Side-chain replacements in a minibinder against an S26 family signal peptidase

The target is an S26 family signal peptidase from Actinomycetota.

Target sequence: MSMKPLRRFVVADQSMEPTLVDGQGLVAVRSRRARPGQLRCLEHPLRPGFWLVKRVASVDPHESGAYMTVSSDNRTIDTVDSRRFGAVPVAGSYRVSIRIPRRLM

Starting minibinder: QLPVPPWLQVDDLGDDDEDDALLREILERAVALGDWRLLWRSVFGEPGRVFGDEAAALAEEEEEEEEQ

Folding the sequences together gives this model.
Amino acid sequence: MSMKPLRRFVVADQSMEPTLVDGQGLVAVRSRRARPGQLRCLEHPLRPGFWLVKRVASVDPHESGAYMTVSSDNRTIDTVDSRRFGAVPVAGSYRVSIRIPRRLM
Amino acid sequence: QLPVPPWLQVDDLGDDDEDDALLREILERAVALGDWRLLWRSVFGEPGRVFGDEAAALAEEEEEEEEQ
């Protein structure tokens, strides 16, 4: 059920370090109010069921709903982001609201 | 903002709609009880894995295949 109001995720790689670390817990809220600088969890536009966590770089309005470009925080590695898959819909994504330290997981 | 411990990272809690209000209610209960695992348990559903990089997910899949 993709329209849950709240979701929880576990970070599974290092591409958002130092902001997020492998094993960290995220609590995220379904929201269409994207703004640059937010962290959001989004489904990969070409791989159903595959979820990404990225930082919003820009938000552009569209007739069918807002779109966003996203990027990874870890600048020491070459990662997949909007440079590879373009802008994605904001609708259906989740704004990260609370990050739980790995030690409390 | 709620009086949460500094080790709990609250990024963008929001207050725009019912969904934001639901999370605020859960957080307030966790703070009042001093039970931070309550925050995690109160969000229904299995936790999803989330990746910052598709390449890391592919490497993980390759390792699982070799173990089988």

All structures and binding effects described here are inferred by computation, and none has been measured.

(1) The first step makes four replacements in the starting design, L8F, D12E, D19V and V50D, and is computed to be strongly unfavorable. The variant cannot be placed reliably on the target, so its contacts are unknown. In the starting design, binder Val50 lies on a strand, its side chain among target Phe9, Val11, Cys41, Trp51, Leu52 and Val53. Burying a carboxylate in this hydrophobic pocket is a plausible cause, although the other replacements may contribute. The starting design remains the running best.

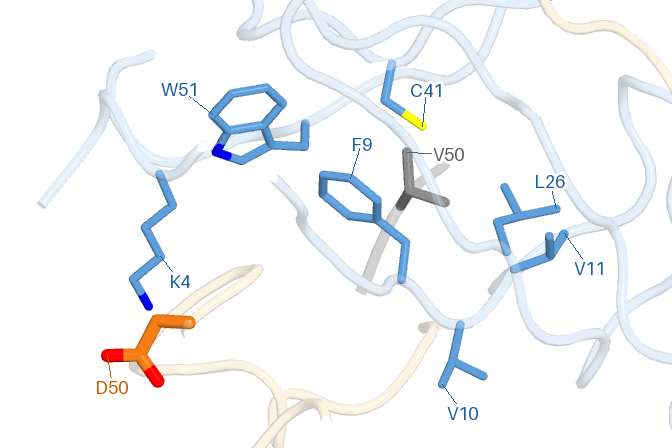
V50D, with the variant laid onto the earlier pose, showing the old side chain in gray, the new in orange, and target residues including Phe9, Val11, Cys41 and Trp51 in blue. These views use one predicted model apiece and draw its polar contacts as dashes; the discussion ignores those that don't recur across predictions.

(2) W7E is computed to be neutral. Binder Trp7, in a loop, rests against target Leu104, whereas glutamate forms a salt bridge with target Arg103. A hydrophobic contact seems to be traded for an ionic one of similar worth, and the replacement is not kept.

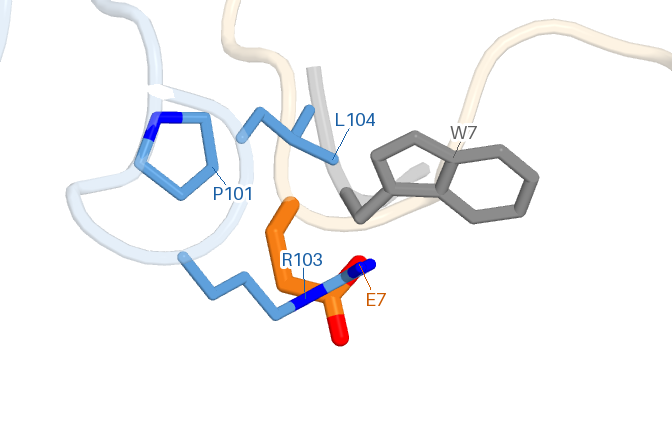
W7E beside target Pro101, Arg103 and Leu104.

(3) The replacement G48E is computed to be favorable. Binder Gly48 pairs through its backbone with target Arg8 and Val10. Glutamate preserves that pairing and adds a side chain lying against target Phe9 and Trp51, while binder Leu23 loses contact with target Leu6. The gain probably comes from covering aromatic surface and from making the strand less flexible than it is with glycine. This variant becomes the running best.

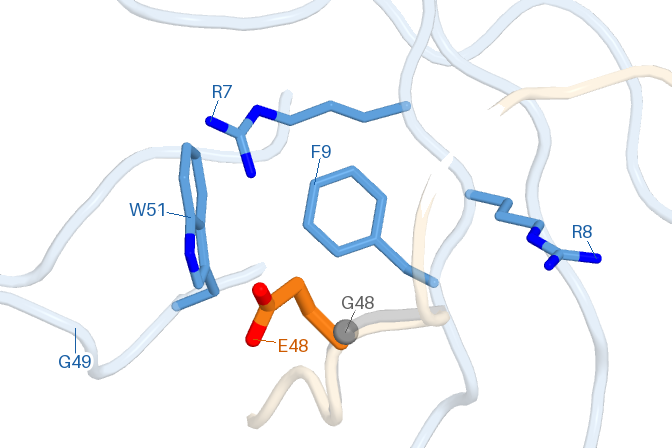
G48E among target Arg7, Arg8, Phe9 and Trp51.

(4) D19I, in the binder's first helix, is computed to be unfavorable. Aspartate touches target Pro5 and forms a salt bridge with target Arg30; isoleucine meets target Val29 instead. The binder shifts, gaining loop contacts with target Arg33 and Arg95, but its Leu8 and Gln9 lose their hold on target Ile98 and Arg99. This rearrangement may cost more than the new contacts return, and Asp19 stays.

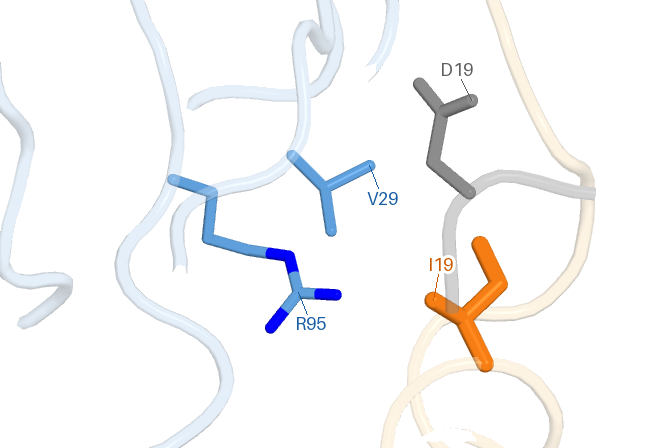
D19I near target Val29 and Arg95, with the old binder laid onto the new pose.

(5) With L13I, predicted binding is essentially unchanged. Binder Leu13 makes a backbone hydrogen bond to target Arg95, whereas isoleucine leans on target Ile98. Binder Asp12 and Leu23 also lose contacts with target Gln38 and Val27, respectively. Gains and losses apparently cancel, and the running best stands.

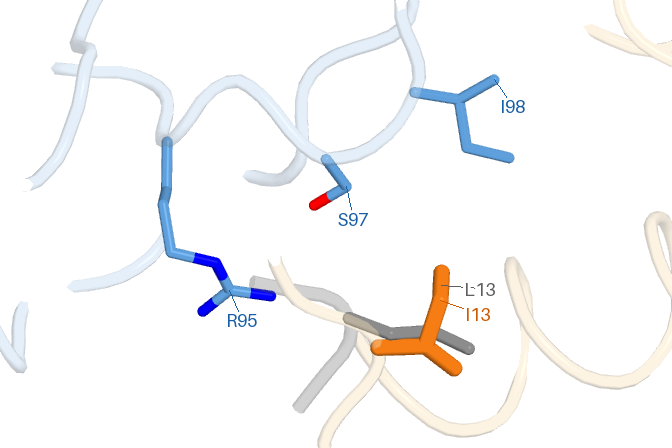
L13I alongside target Arg95, Ser97 and Ile98.

(6) Together, D12P and D19G are computed to be favorable. Binder Asp12 gives up polar bonds to target Gln38, Arg95 and Ser97, and binder Asp19 its salt bridge to target Arg30; the new residues only graze the target. Nearby, binder Asp17, Glu18 and Leu23 gain contacts with target Ser31, Pro5 and Leu6, respectively. Proline may restrain the loop, or glycine may let the helix settle closer, but their effects cannot be separated. Both are carried forward.

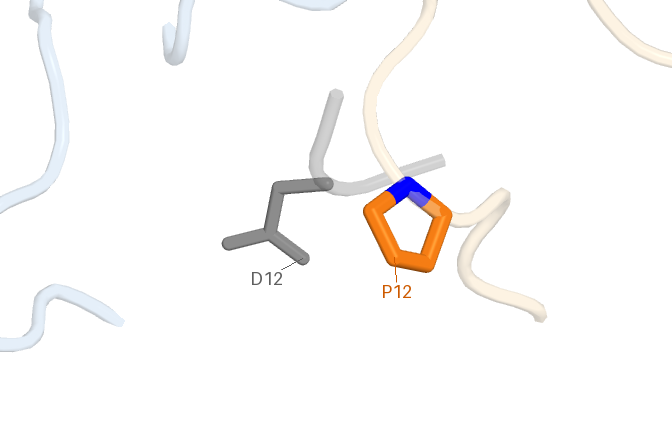
D12P, with the old binder laid onto the new pose and no target residue near enough to draw.

(7) This step combines L13F, G14D, D17N and D53S, and is computed to be favorable. All four lie in binder loops. Phe13 stays as peripheral as the leucine before it, while Asp14 adds a salt bridge to target Arg33. Asn17 exchanges contact with target Ser31 for a hydrogen bond to the backbone of target Arg30. Ser53 loses a backbone bond to target Ser15 but adds a hydrogen bond to target Asp13, beside which a hydroxyl should fit better than another carboxylate. No single replacement can be credited, and all four enter the running best.

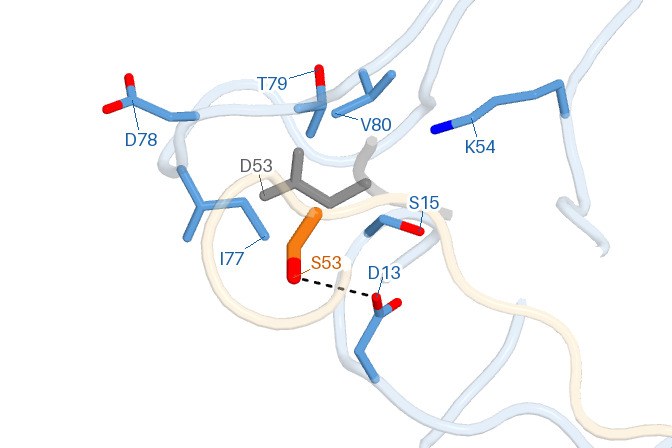
D53S with target Asp13, Ser15, Lys54 and the stretch from Ile77 to Val80.

(8) W7E, made now in the updated running best, is computed to be unfavorable. Here binder Trp7 lies against both Pro101 and Leu104 of the target. Glutamate keeps the former contact and again pairs with target Arg103, but leaves Leu104, and new contacts by binder Leu8, Arg37 and Arg41 do not compensate. The tryptophan appears more fully engaged than in step 2, which may explain why the same replacement now has a cost. Trp7 is retained.

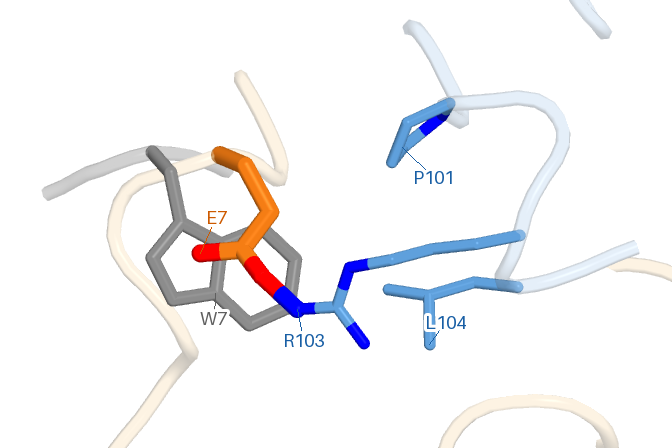
W7E next to target Pro101, Arg103 and Leu104.

(9) The set D11Q, N17S, V43E and G52Q is computed to be strongly unfavorable. Binder Val43 nestles against target Leu6, Arg7, Arg8 and Val27, where glutamate finds no lasting contact. Binder Ser17 lacks the bond to target Arg30, while Gln11 keeps the backbone pairing with target Ser97. Binder Gln52 reaches target Ser72 but forfeits glycine's backbone pairing with target Val80. Losing the valine anchor and these hydrogen bonds probably drives the decline, and the set is discarded.

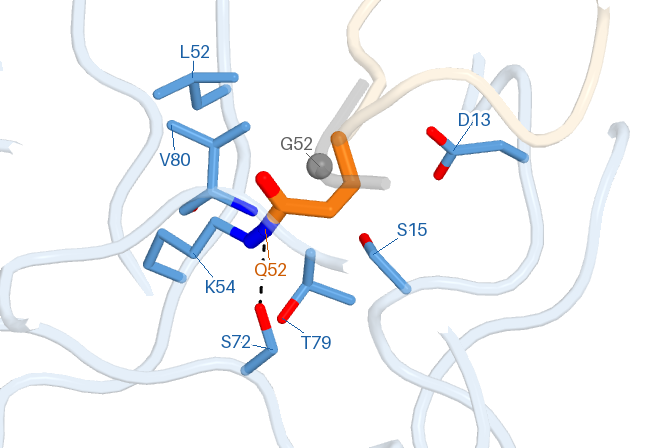
G52Q amid target Asp13, Ser15, Lys54, Ser72 and Val80.

(10) For D11S, E48Y, S53Y and A57Y, the computed effect is unfavorable. Binder Tyr48 keeps the strand pairing, but a hydrogen bond replaces the salt bridge that Glu48 now makes with target Arg7. Binder Tyr53 touches target Ile77 while losing serine's side-chain bond to target Asp13, and binder Tyr57 loses a backbone bond to target Arg47. Although binder Ser11 adds a bond to target Val96, binder Glu54 and Glu60 both lose contacts, suggesting that the added bulk disturbs the third helix. None is kept.

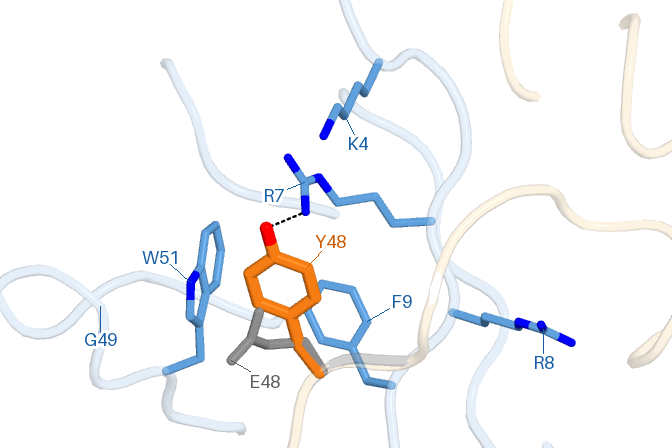
E48Y beside target Arg7, Arg8, Phe9 and Trp51.

(11) Pairing N17T with L23Y is computed to be strongly unfavorable. Binder Thr17 does not reproduce asparagine's hydrogen bond to target Arg30. Binder Leu23 fits against target Leu6, Val27 and Ile98; tyrosine trades Val27 for Ser97, and binder Asp20 parts from target Val29. A large ring with a polar tip may suit this aliphatic patch poorly, though either replacement could be responsible. The running best is unchanged.

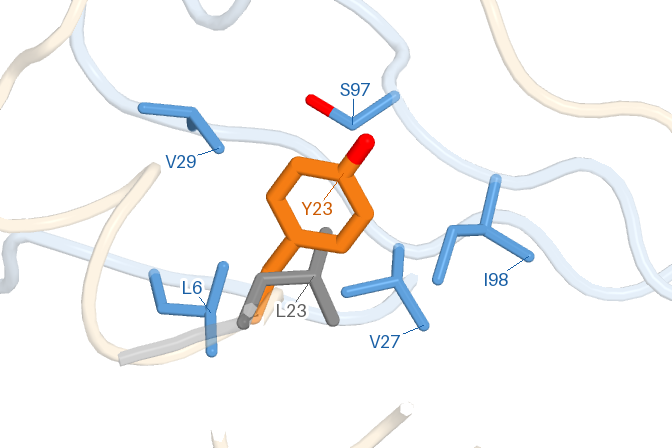
L23Y among target Leu6, Val27, Val29, Ser97 and Ile98.

(12) G19Y, V43D, G52H and S53H are jointly computed to be strongly unfavorable. Binder Tyr19 meets target Pro5 and Arg30, and the histidines form new contacts around target Ser15, Ser72 and Asp78. However, binder Asp43 disengages from the target, and His52 lacks the backbone pairing with target Val80. Both losses echo step 9, suggesting that added contacts cannot make up for them, although neither step separates the two positions. The variant is dropped.

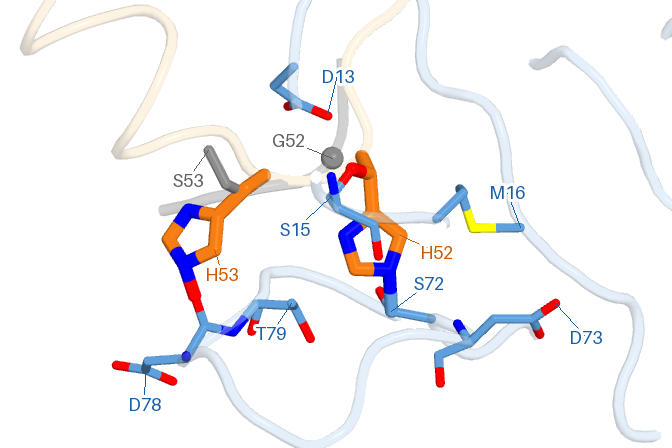
G52H and S53H with target Asp13, Ser15, Met16, Ser72, Asp78 and Thr79.

(13) E46I with E60D is computed to make little difference. Binder Glu46 only brushes target Arg8, and isoleucine makes no persistent contact. In the third helix, binder Asp60 rests on target Phe50 as glutamate does. The interface is scarcely altered, and neither replacement is adopted.

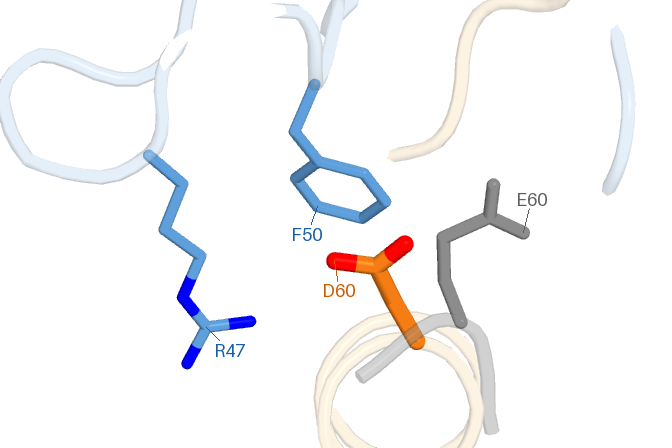
E60D near target Arg47 and Phe50.

(14) The combination of D20S and E60N is computed to be neutral. Binder Ser20 gives up aspartate's salt bridge with target Arg95, which binder Asp14 takes over by leaving target Arg33. Binder Asn60 stays on target Phe50 and bonds to target Arg47, as binder Ala57 loses its own bond to that residue. The polar contacts seem merely redistributed, and the running best stands.

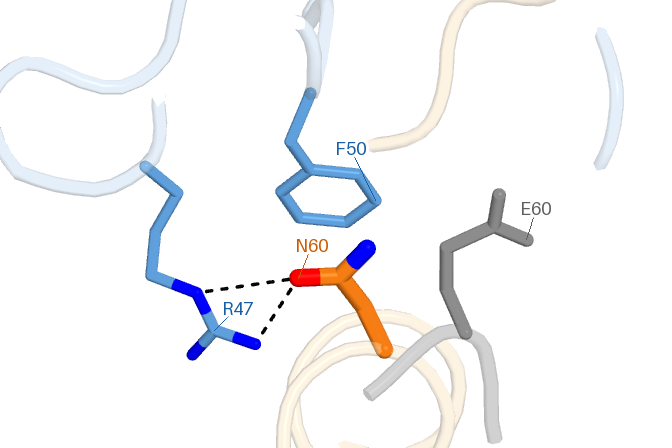
E60N alongside target Arg47 and Phe50.

(15) Introducing Q9I, N17D, V50A and E61A is computed to be unfavorable. Binder Ala50 preserves the strand pairing and touches target Phe9 and Val53, but no longer reaches target Val11, Cys41, Trp51 or Leu52. Binder Ile9 loses the backbone pairing with target Arg99, and Asp17 the bond to target Arg30; binder Glu61 has little contact to lose. An underfilled pocket and the missing hydrogen bonds are likely contributors. The set is not carried forward.

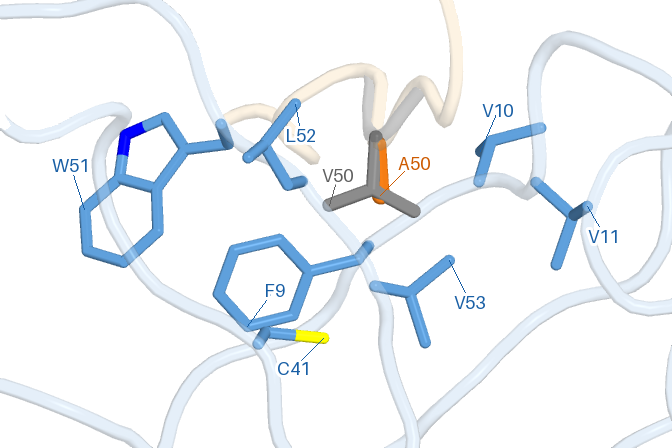
V50A surrounded by target Phe9, Val11, Cys41, Trp51, Leu52 and Val53.

(16) Q9V is computed to leave binding about the same. Like glutamine, binder Val9 pairs with the backbone of target Arg99 and lies against that residue. The contact therefore seems not to need the side-chain amide. Gln9 stays in the running best.

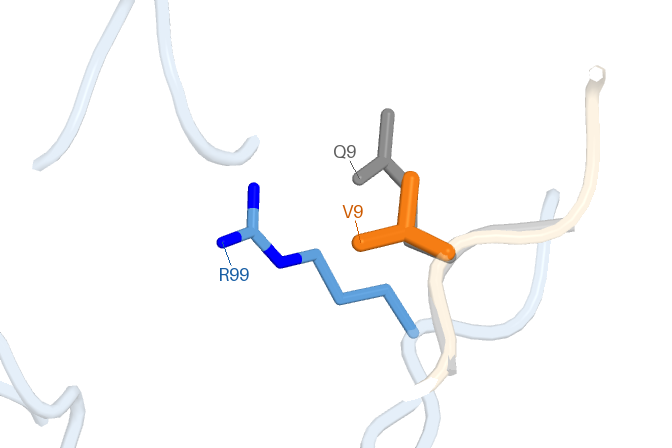
Q9V next to target Arg99.

The overall best design comes from step 7. It carries D12P, L13F, G14D, D17N, D19G, G48E and D53S, and its binding is computed to be far more favorable than that of the starting design, with a confidently modelled interface.

Final sequence: QLPVPPWLQVDPFDDDNEGDALLREILERAVALGDWRLLWRSVFGEPERVFGSEAAALAEEEEEEEEQ

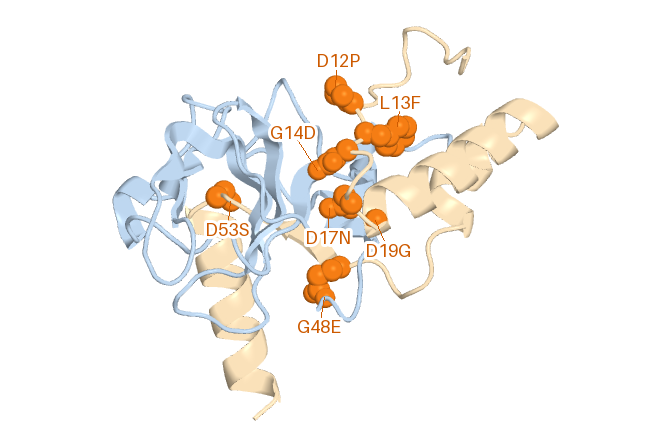
The whole final complex, with the target in pale blue, the binder in pale orange and side chains that differ from the start as orange spheres.

For this target, the predictions favor a binder strand at positions 48 to 51 that pairs with the backbone of target Arg8, Val10, Ala12, Trp51 and Val53. Binder position 50 is best served by a hydrophobic side chain large enough to fill its pocket, such as valine. At position 48, glutamate covers target Phe9 and Trp51 and can pair with target Arg7; it is the only replacement computed to help on its own.

Around this strand, the favored binder keeps aliphatic Leu23 and Val43 against target Leu6 and Val27, and aromatic Trp7 against target Pro101 and Leu104. Binder Leu39 and Trp40 also lie against the target, though no step tests them. The favored polar groups are binder Asp14 near target Arg33, Asn17 at the backbone of target Arg30, and Ser53 beside target Asp13, accompanied by proline at binder position 12 and glycine at 19 and 52. Binder positions 13, 20, 46 and 60 appear more tolerant, and position 9 accepts valine.

The predictions disfavor isoleucine at binder position 19 and, in the final design, glutamate at 7. With less certainty, because these replacements come in groups, they also disfavor acids at 43 or 50, alanine at 50, tyrosine at 23, and bulky side chains at 52 or 53. Overall, they favor keeping hydrophobic anchors and strand pairing intact over gaining contacts at their expense.